The starting design is a 63-residue minibinder that lays its long first helix across strands of the toxin HigB-2 from Alphaproteobacteria.

Target sequence: MQTVAETSLFVKQATALFTDDERRDLIDFLATHPQAGDEIPGAGGVRKLRFGAKGKGKRGGARVIYYWYGDDAPIYALLVYGKNERRI

Starting design: EEEMTDEESSRRLLPVLMRMLRELARILRRIRRKRKKNKVTKEDMEELQRFLNKPKEVPPEVQ

Predicted structure:
């Protein structure tokens, strides 16, 4: 299990998209499964993961962009966005 | 009715991601090099923290 470091952008976006419990679940998932996301071509270690709560019926949940270099550094949660992210 | 695909969202975010990654990679490369020599300072870690806390701009359609 690795440490996850969040950017201020990620925190703002995740707070708008998730409950506290869902955000905790996302962070725990990244910490235990850092290889789960697909590498973004040309972005050197940046990965994209689709993450959503159980019961999401459509195209899954949010898209999480994170940086994972290896086991010797934290995972950097850079940003997250979803389909209906303009709801405020 | 319109919708933004995952591919479109990724493409619009790529410039922001590359800028963030370039900045982050520079900071981390320095820390990794100094760690090998046991010379990482409090200022090195504070630079990383400032990067993490700095507001970043993204296109409105992906917020």
């Amino acid at each position: 299990m690795q440490t996850v470091a969040e950017t201020s952008l990620f925190v703002k976006q995740a707070t708008a998209l998730f409950t506290d419990d869902e955000r905790r679940d996302l962070i725990d998932f990244l910490a235990t499964h850092p290889q789960a996301g697909d590498e973004i071509p040309g972005a050197g270690g940046v990965r994209k993961l689709r993450f959503g709560a159980k019961g999401k019926g459509k195209r899954g949940g949010a898209r999480v962009i994170y940086y994972w270099y290896g086991d010797d550094a934290p995972i950097y949660a850079l940003l997250v966005y979803g389909k209906n992210e303009r709801r405020i | 009715e319109e919708e933004m695909t995952d591919e479109e969202s990724s493409r619009r975010l790529l410039p922001v991601l590359m800028r963030m990654l370039r900045e982050l990679a520079r900071i981390l490369r320095r820390i990794r090099r100094k760690r090998k020599k046991n010379k990482v300072t409090k200022e090195d870690m504070e630079e990383l923290q400032r990067f993490l806390n700095k507001p970043k701009e993204v296109p409105p359609e992906v917020q």

Along that helix, binder Leu13, Leu17, Met20, Leu21, Leu24 and Leu28 cover a hydrophobic surface that includes target Ile65, Tyr67, Tyr76, Leu78, Leu79 and Tyr81. Salt bridges flank this patch, while the second helix and the loop after it reach target Ser8 and Leu9.

All structures and binding effects described here are computed, not measured. Each candidate is compared with its parent sequence, the best design up to that point. Residues belong to the binder unless marked as the target's.

## Candidate 1

What happens with asparagine in place of Asp6 and arginine in place of Lys54?

Result: The pair is predicted to be deleterious. In the parent sequence, Asp6 forms a salt bridge with target Arg63, and loop residue Lys54 makes a backbone hydrogen bond to target Ser8. Losing the negative charge may matter, but the candidate cannot be placed reliably, so its contacts are unknown.

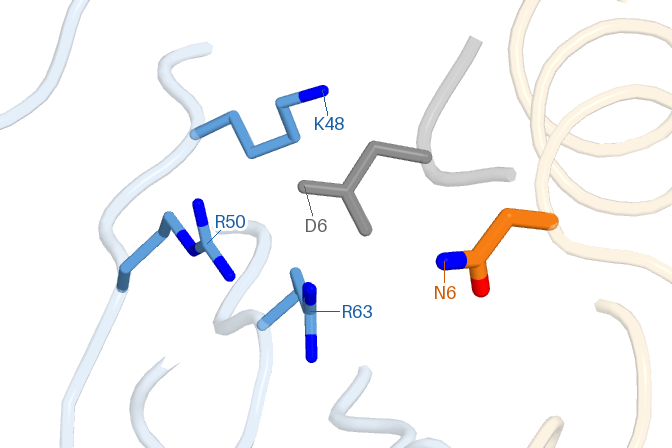
Asparagine (orange) in place of Asp6 (gray), overlaid on the parent's pose, with target Lys48, Arg50 and Arg63 (blue). Here and below, any dashes link polar atoms that lie close in one sampled model; the text goes by what most predictions agree on, which may be fewer bonds.

## Candidate 2

How does the design fare with glutamine in place of Asp6 and isoleucine in place of Met18?

Result: It is expected to be a weaker binder. Glutamine lacks the charge that pairs with target Arg63, and branched isoleucine may not reach target Ala43 as methionine does. Without a dependable structure, either explanation remains possible.

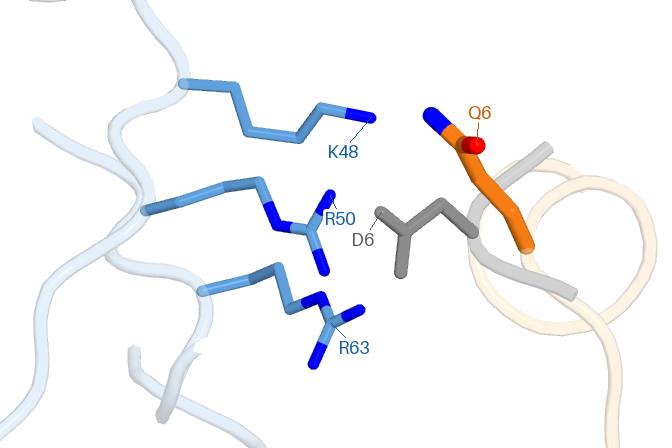
Glutamine in place of Asp6, overlaid on the parent's pose, with target Lys48, Arg50 and Arg63.

## Candidate 3

What follows from threonine in place of Leu13 and valine in place of Leu24?

Result: The modelled interaction gets weaker. Leu13 rests on target Tyr81, and Leu24 on target Tyr67 and Tyr76. The new arrangement is uncertain, but shorter, beta-branched residues probably cover these rings less well and suit the helix less.

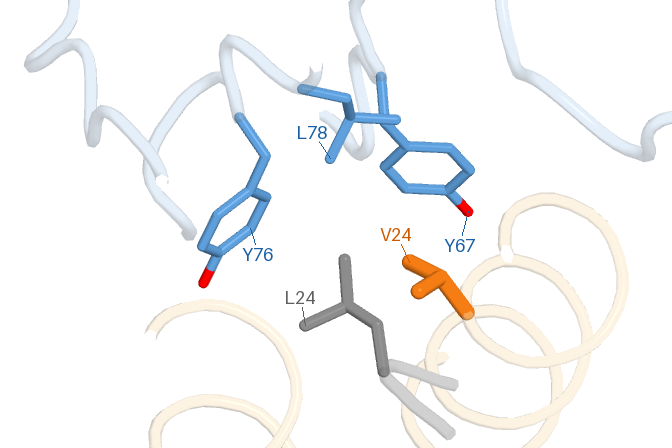
Valine in place of Leu24, with target Tyr67, Tyr76 and Leu78.

## Candidate 4

What is the effect of isoleucine in place of Ser9 and proline in place of Leu52?

Result: Together they are predicted to be deleterious. Ser9 has no consistent contact, whereas Leu52, in the second helix, touches target Tyr76 and shares a backbone hydrogen bond with target Ser8. Proline lacks an amide hydrogen and could distort this pairing, though no reliable model confirms that.

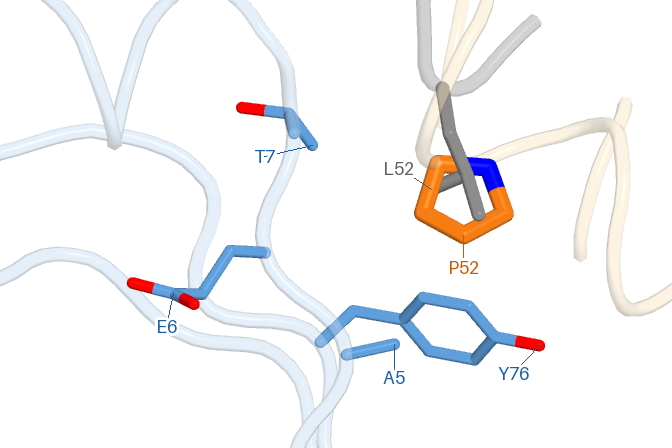
Proline in place of Leu52, with target Ala5, Glu6, Thr7 and Tyr76.

## Candidate 5

What about arginine in place of Leu52 and threonine in place of Gln63?

Result: A weaker binder is expected. The terminal Gln63 has no lasting target contact, so suspicion falls on introducing a charge where leucine meets target Tyr76. The candidate's placement is unresolved, and neither substitution is tested alone.

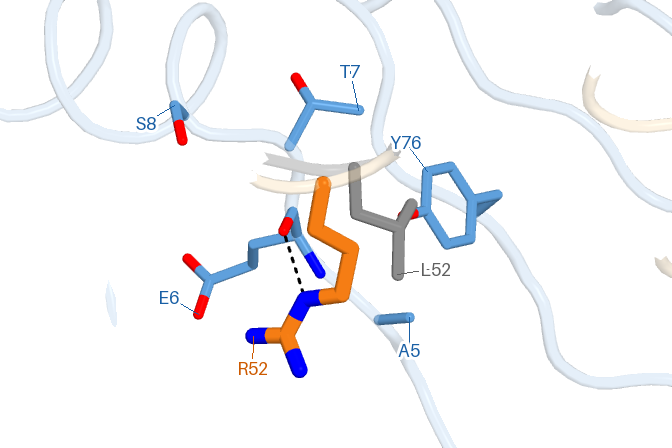
Arginine in place of Leu52, with target Ala5, Thr7, Ser8 and Tyr76.

## Candidate 6

How do glutamine in place of Met20 and isoleucine in place of Arg32 affect the design?

Result: They weaken the modelled interaction. Met20 lies against target Leu78, while Arg32 hydrogen-bonds to target Tyr69 and pairs with target Asp72. The new contacts are unknown, but glutamine plausibly suits a leucine neighbour poorly, and isoleucine cannot make arginine's polar links.

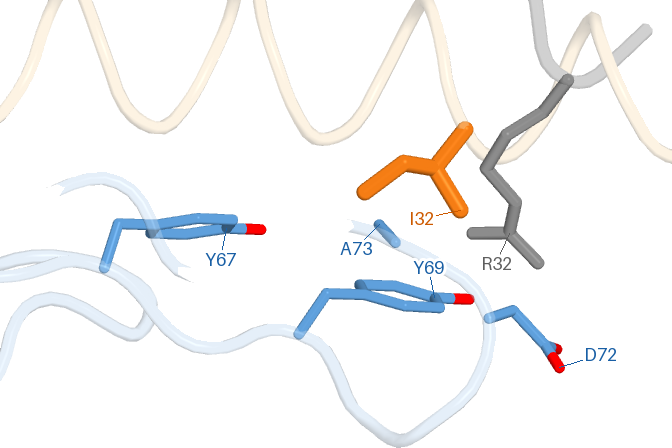
Isoleucine in place of Arg32, with target Tyr67, Tyr69 and Asp72.

## Candidate 7

What comes of phenylalanine in place of Leu17 and arginine in place of Lys54?

Result: The combination is predicted to be deleterious. Leu17 fits against target Ile65 and Leu79, where a rigid ring may be too bulky. No trustworthy structure emerges, and Arg54, also present in candidate 1, could share responsibility.

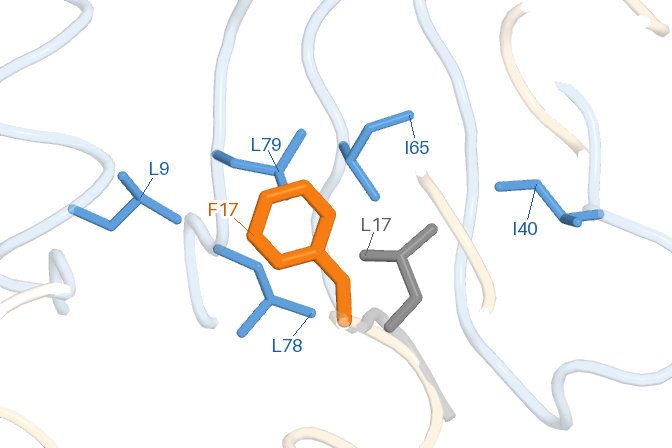
Phenylalanine in place of Leu17, overlaid on the parent's pose, with target Ile65, Leu78 and Leu79.

## Candidate 8

What happens with isoleucine in place of Leu52 and aspartate in place of Lys54?

Result: This candidate is expected to be a weaker binder. Both original residues make backbone hydrogen bonds with target Ser8. Altered branching or reversed charge might unsettle that segment, although the model is too uncertain to show it.

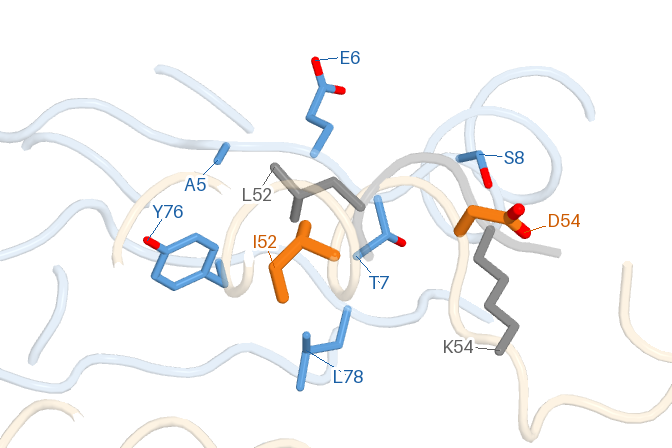
Isoleucine in place of Leu52 and aspartate in place of Lys54, with target Thr7, Ser8 and Tyr76.

## Candidate 9

What does leucine in place of Arg32 do?

Result: It is predicted to be neutral, and the parent sequence stays. The hydrogen bond to target Tyr69 and salt bridge to target Asp72 disappear, but leucine still touches both residues, and Leu52 gains contact with target Thr7. Those polar links therefore seem dispensable, hinting that candidate 6 suffers from Gln20 or from isoleucine's shape.

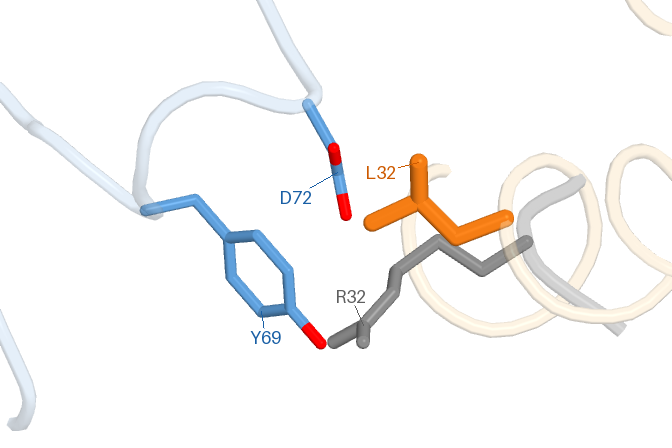
Leucine in place of Arg32, with target Tyr69 and Asp72.

## Candidate 10

How does the design respond to phenylalanine in place of Val58 and arginine in place of Glu61?

Result: Its modelled interaction gets weaker. In the terminal loop, Val58 leans on target Leu9, while Glu61 has no regular partner. Extra bulk or the charge reversal could be responsible, but no clear binding geometry is available to distinguish them.

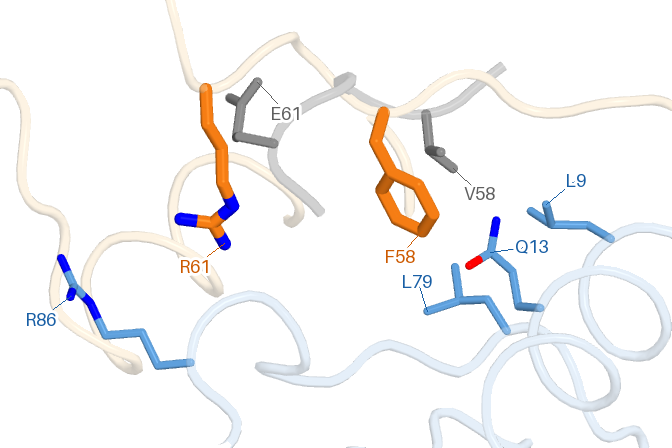
Phenylalanine in place of Val58 and arginine in place of Glu61, with target Leu9, Gln13, Leu79 and Arg86.

## Candidate 11

What follows from phenylalanine in place of Ser10 and aspartate in place of Glu61?

Result: The pair is predicted to be beneficial, and both enter the parent sequence. Ser10, in the first helix, only grazes target Tyr81, whereas phenylalanine packs against target Ile40, Ile65 and Tyr81. Leu17 also gains target Leu78, and Leu52 gains target Thr7. Position 61 still makes no stable contact, so covering the hydrophobic patch is the likelier cause, though it is not isolated.

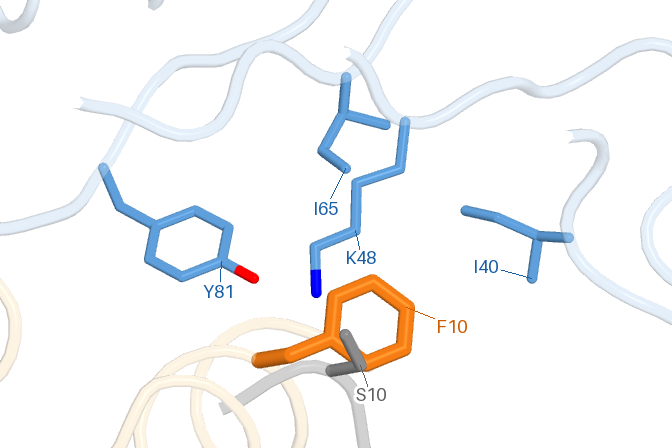
Phenylalanine in place of Ser10, with target Ile40, Ile65 and Tyr81.

## Candidate 12

What is the effect of tryptophan in place of Leu17?

Result: A much weaker binder is expected. Leu17 nestles among target Ile65, Leu78 and Leu79, and with tryptophan the binder has no convincing placement. Taken with candidate 7, this suggests too little room for an aromatic ring.

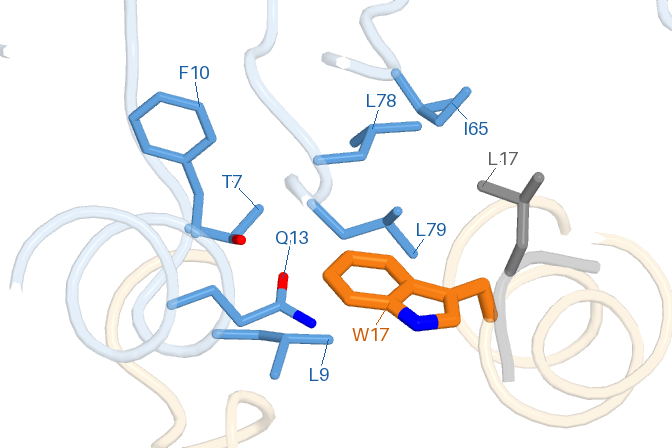
Tryptophan in place of Leu17, overlaid on the parent's pose, with target Ile65, Leu78 and Leu79.

## Candidate 13

How does isoleucine in place of Ser9 fare?

Result: The modelled interaction gets stronger, and the substitution is kept. Ser9 already touches target Tyr81 in this parent sequence, and isoleucine presumably offers the ring more nonpolar surface. Asp6 also gains packing against that tyrosine. This points toward proline as the problem in candidate 4, although the parent sequence there differs.

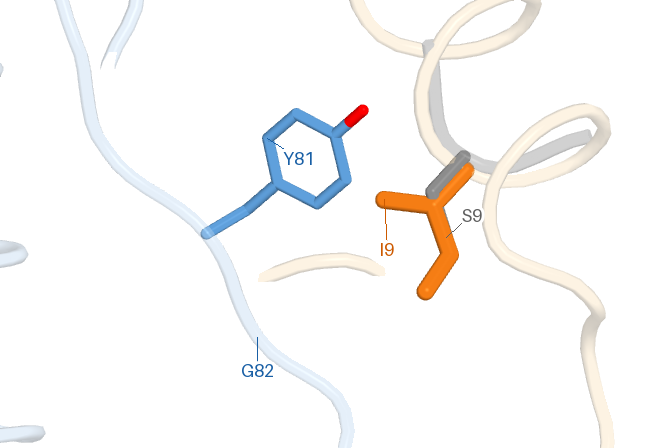
Isoleucine in place of Ser9, with target Tyr81 and Gly82.

## Candidate 14

What comes of glutamine in place of Asp6 and asparagine in place of Lys54?

Result: They are predicted to be strongly deleterious. Asp6 here forms salt bridges with target Lys48 and Arg63 and a hydrogen bond to target Tyr81, whereas glutamine merely rests against target Arg63 and Lys83. Asn54 loses the backbone hydrogen bond and only brushes target Ser8. Leu21 also loses target Leu78, and Lys56 loses target Leu9. Either substitution could account for the decline.

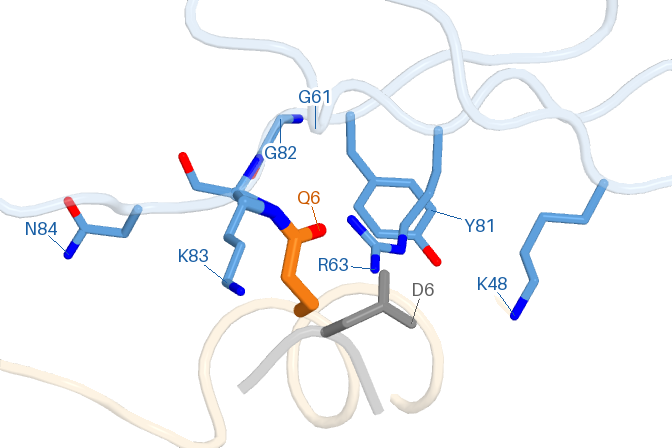
Glutamine in place of Asp6, with target Lys48, Arg63, Tyr81 and Lys83.

## Candidate 15

What happens with leucine in place of Ala25 and glutamate in place of Asp61?

Result: The candidate is expected to be a stronger binder and becomes the parent sequence. Ala25 has no persistent contact, but the longer leucine reaches from the first helix to target Tyr67, although Leu21 loses target Leu78. Position 61 regains its original residue without engaging the target, so the added packing is the more plausible explanation.

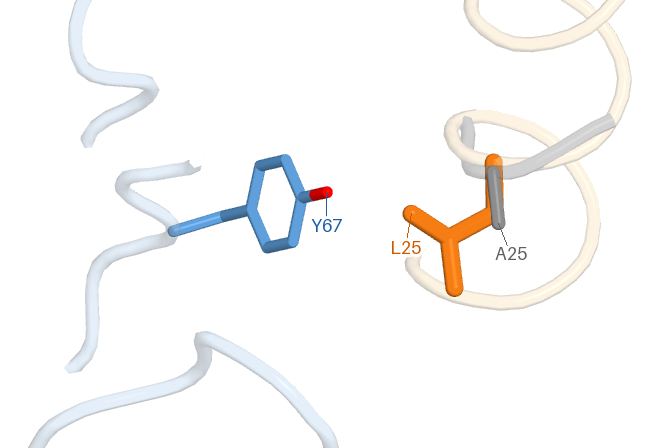
Leucine in place of Ala25, with target Tyr67.

## Candidate 16

What about serine in place of Lys54 and tryptophan in place of Val58?

Result: The modelled interaction gets far weaker. Serine keeps the backbone hydrogen bond to target Ser8, and tryptophan retains target Leu9 while adding target Leu79. Arg32 gains a salt bridge to target Asp72 and Asn53 a backbone hydrogen bond to target Ser8, while Met20 loses target Leu9. These contacts do not explain so large a decline.

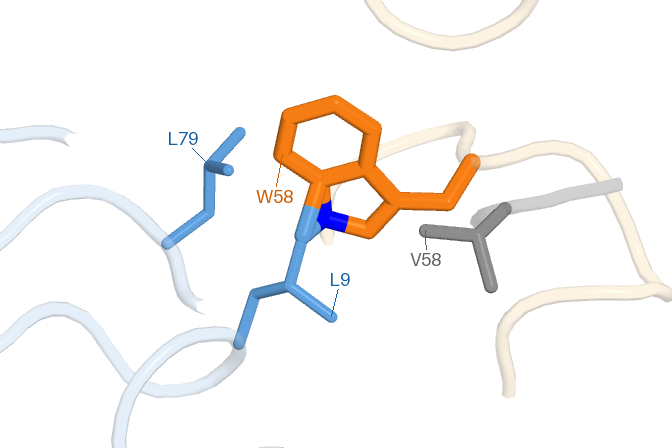
Tryptophan in place of Val58, with target Leu9 and Leu79.

## The resulting design

Candidate 15 is the best overall, carrying isoleucine in place of Ser9, phenylalanine in place of Ser10 and leucine in place of Ala25. Its interface is confidently modelled, and it is expected to be a far stronger binder than the starting design.

Final sequence: EEEMTDEEIFRRLLPVLMRMLRELLRILRRIRRKRKKNKVTKEDMEELQRFLNKPKEVPPEVQ

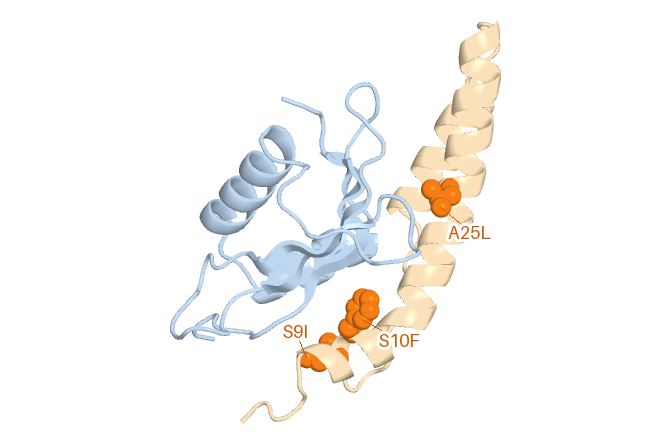
The final complex, with the target pale blue, the binder pale orange and side chains that differ from the start as orange spheres.

## What this target wants

The predictions favor a long hydrophobic face on the first helix. Ile9, Phe10 and Leu13 gather around target Tyr81, with Phe10 extending to target Ile40. Leu17, Met20 and Leu21 cover the aliphatic centre, while Leu24, Leu25 and Leu28 cover the patch formed by target Tyr67 and Tyr76. Position 32 accepts arginine or leucine.

At the edges, they favor a negative charge at position 6 facing target Arg63, Leu52 and Lys54 making backbone hydrogen bonds with target Ser8, and compact Val58 beside target Leu9. These preferences are less certain because they rest on paired substitutions.

The predictions argue most clearly against a large ring at position 17. More tentatively, they disfavor neutralizing Asp6, shortening the interface leucines, replacing Leu52 or Lys54, and putting an aromatic residue at position 58. Added hydrophobic bulk appears most useful where a small helix residue leaves nearby target surface uncovered.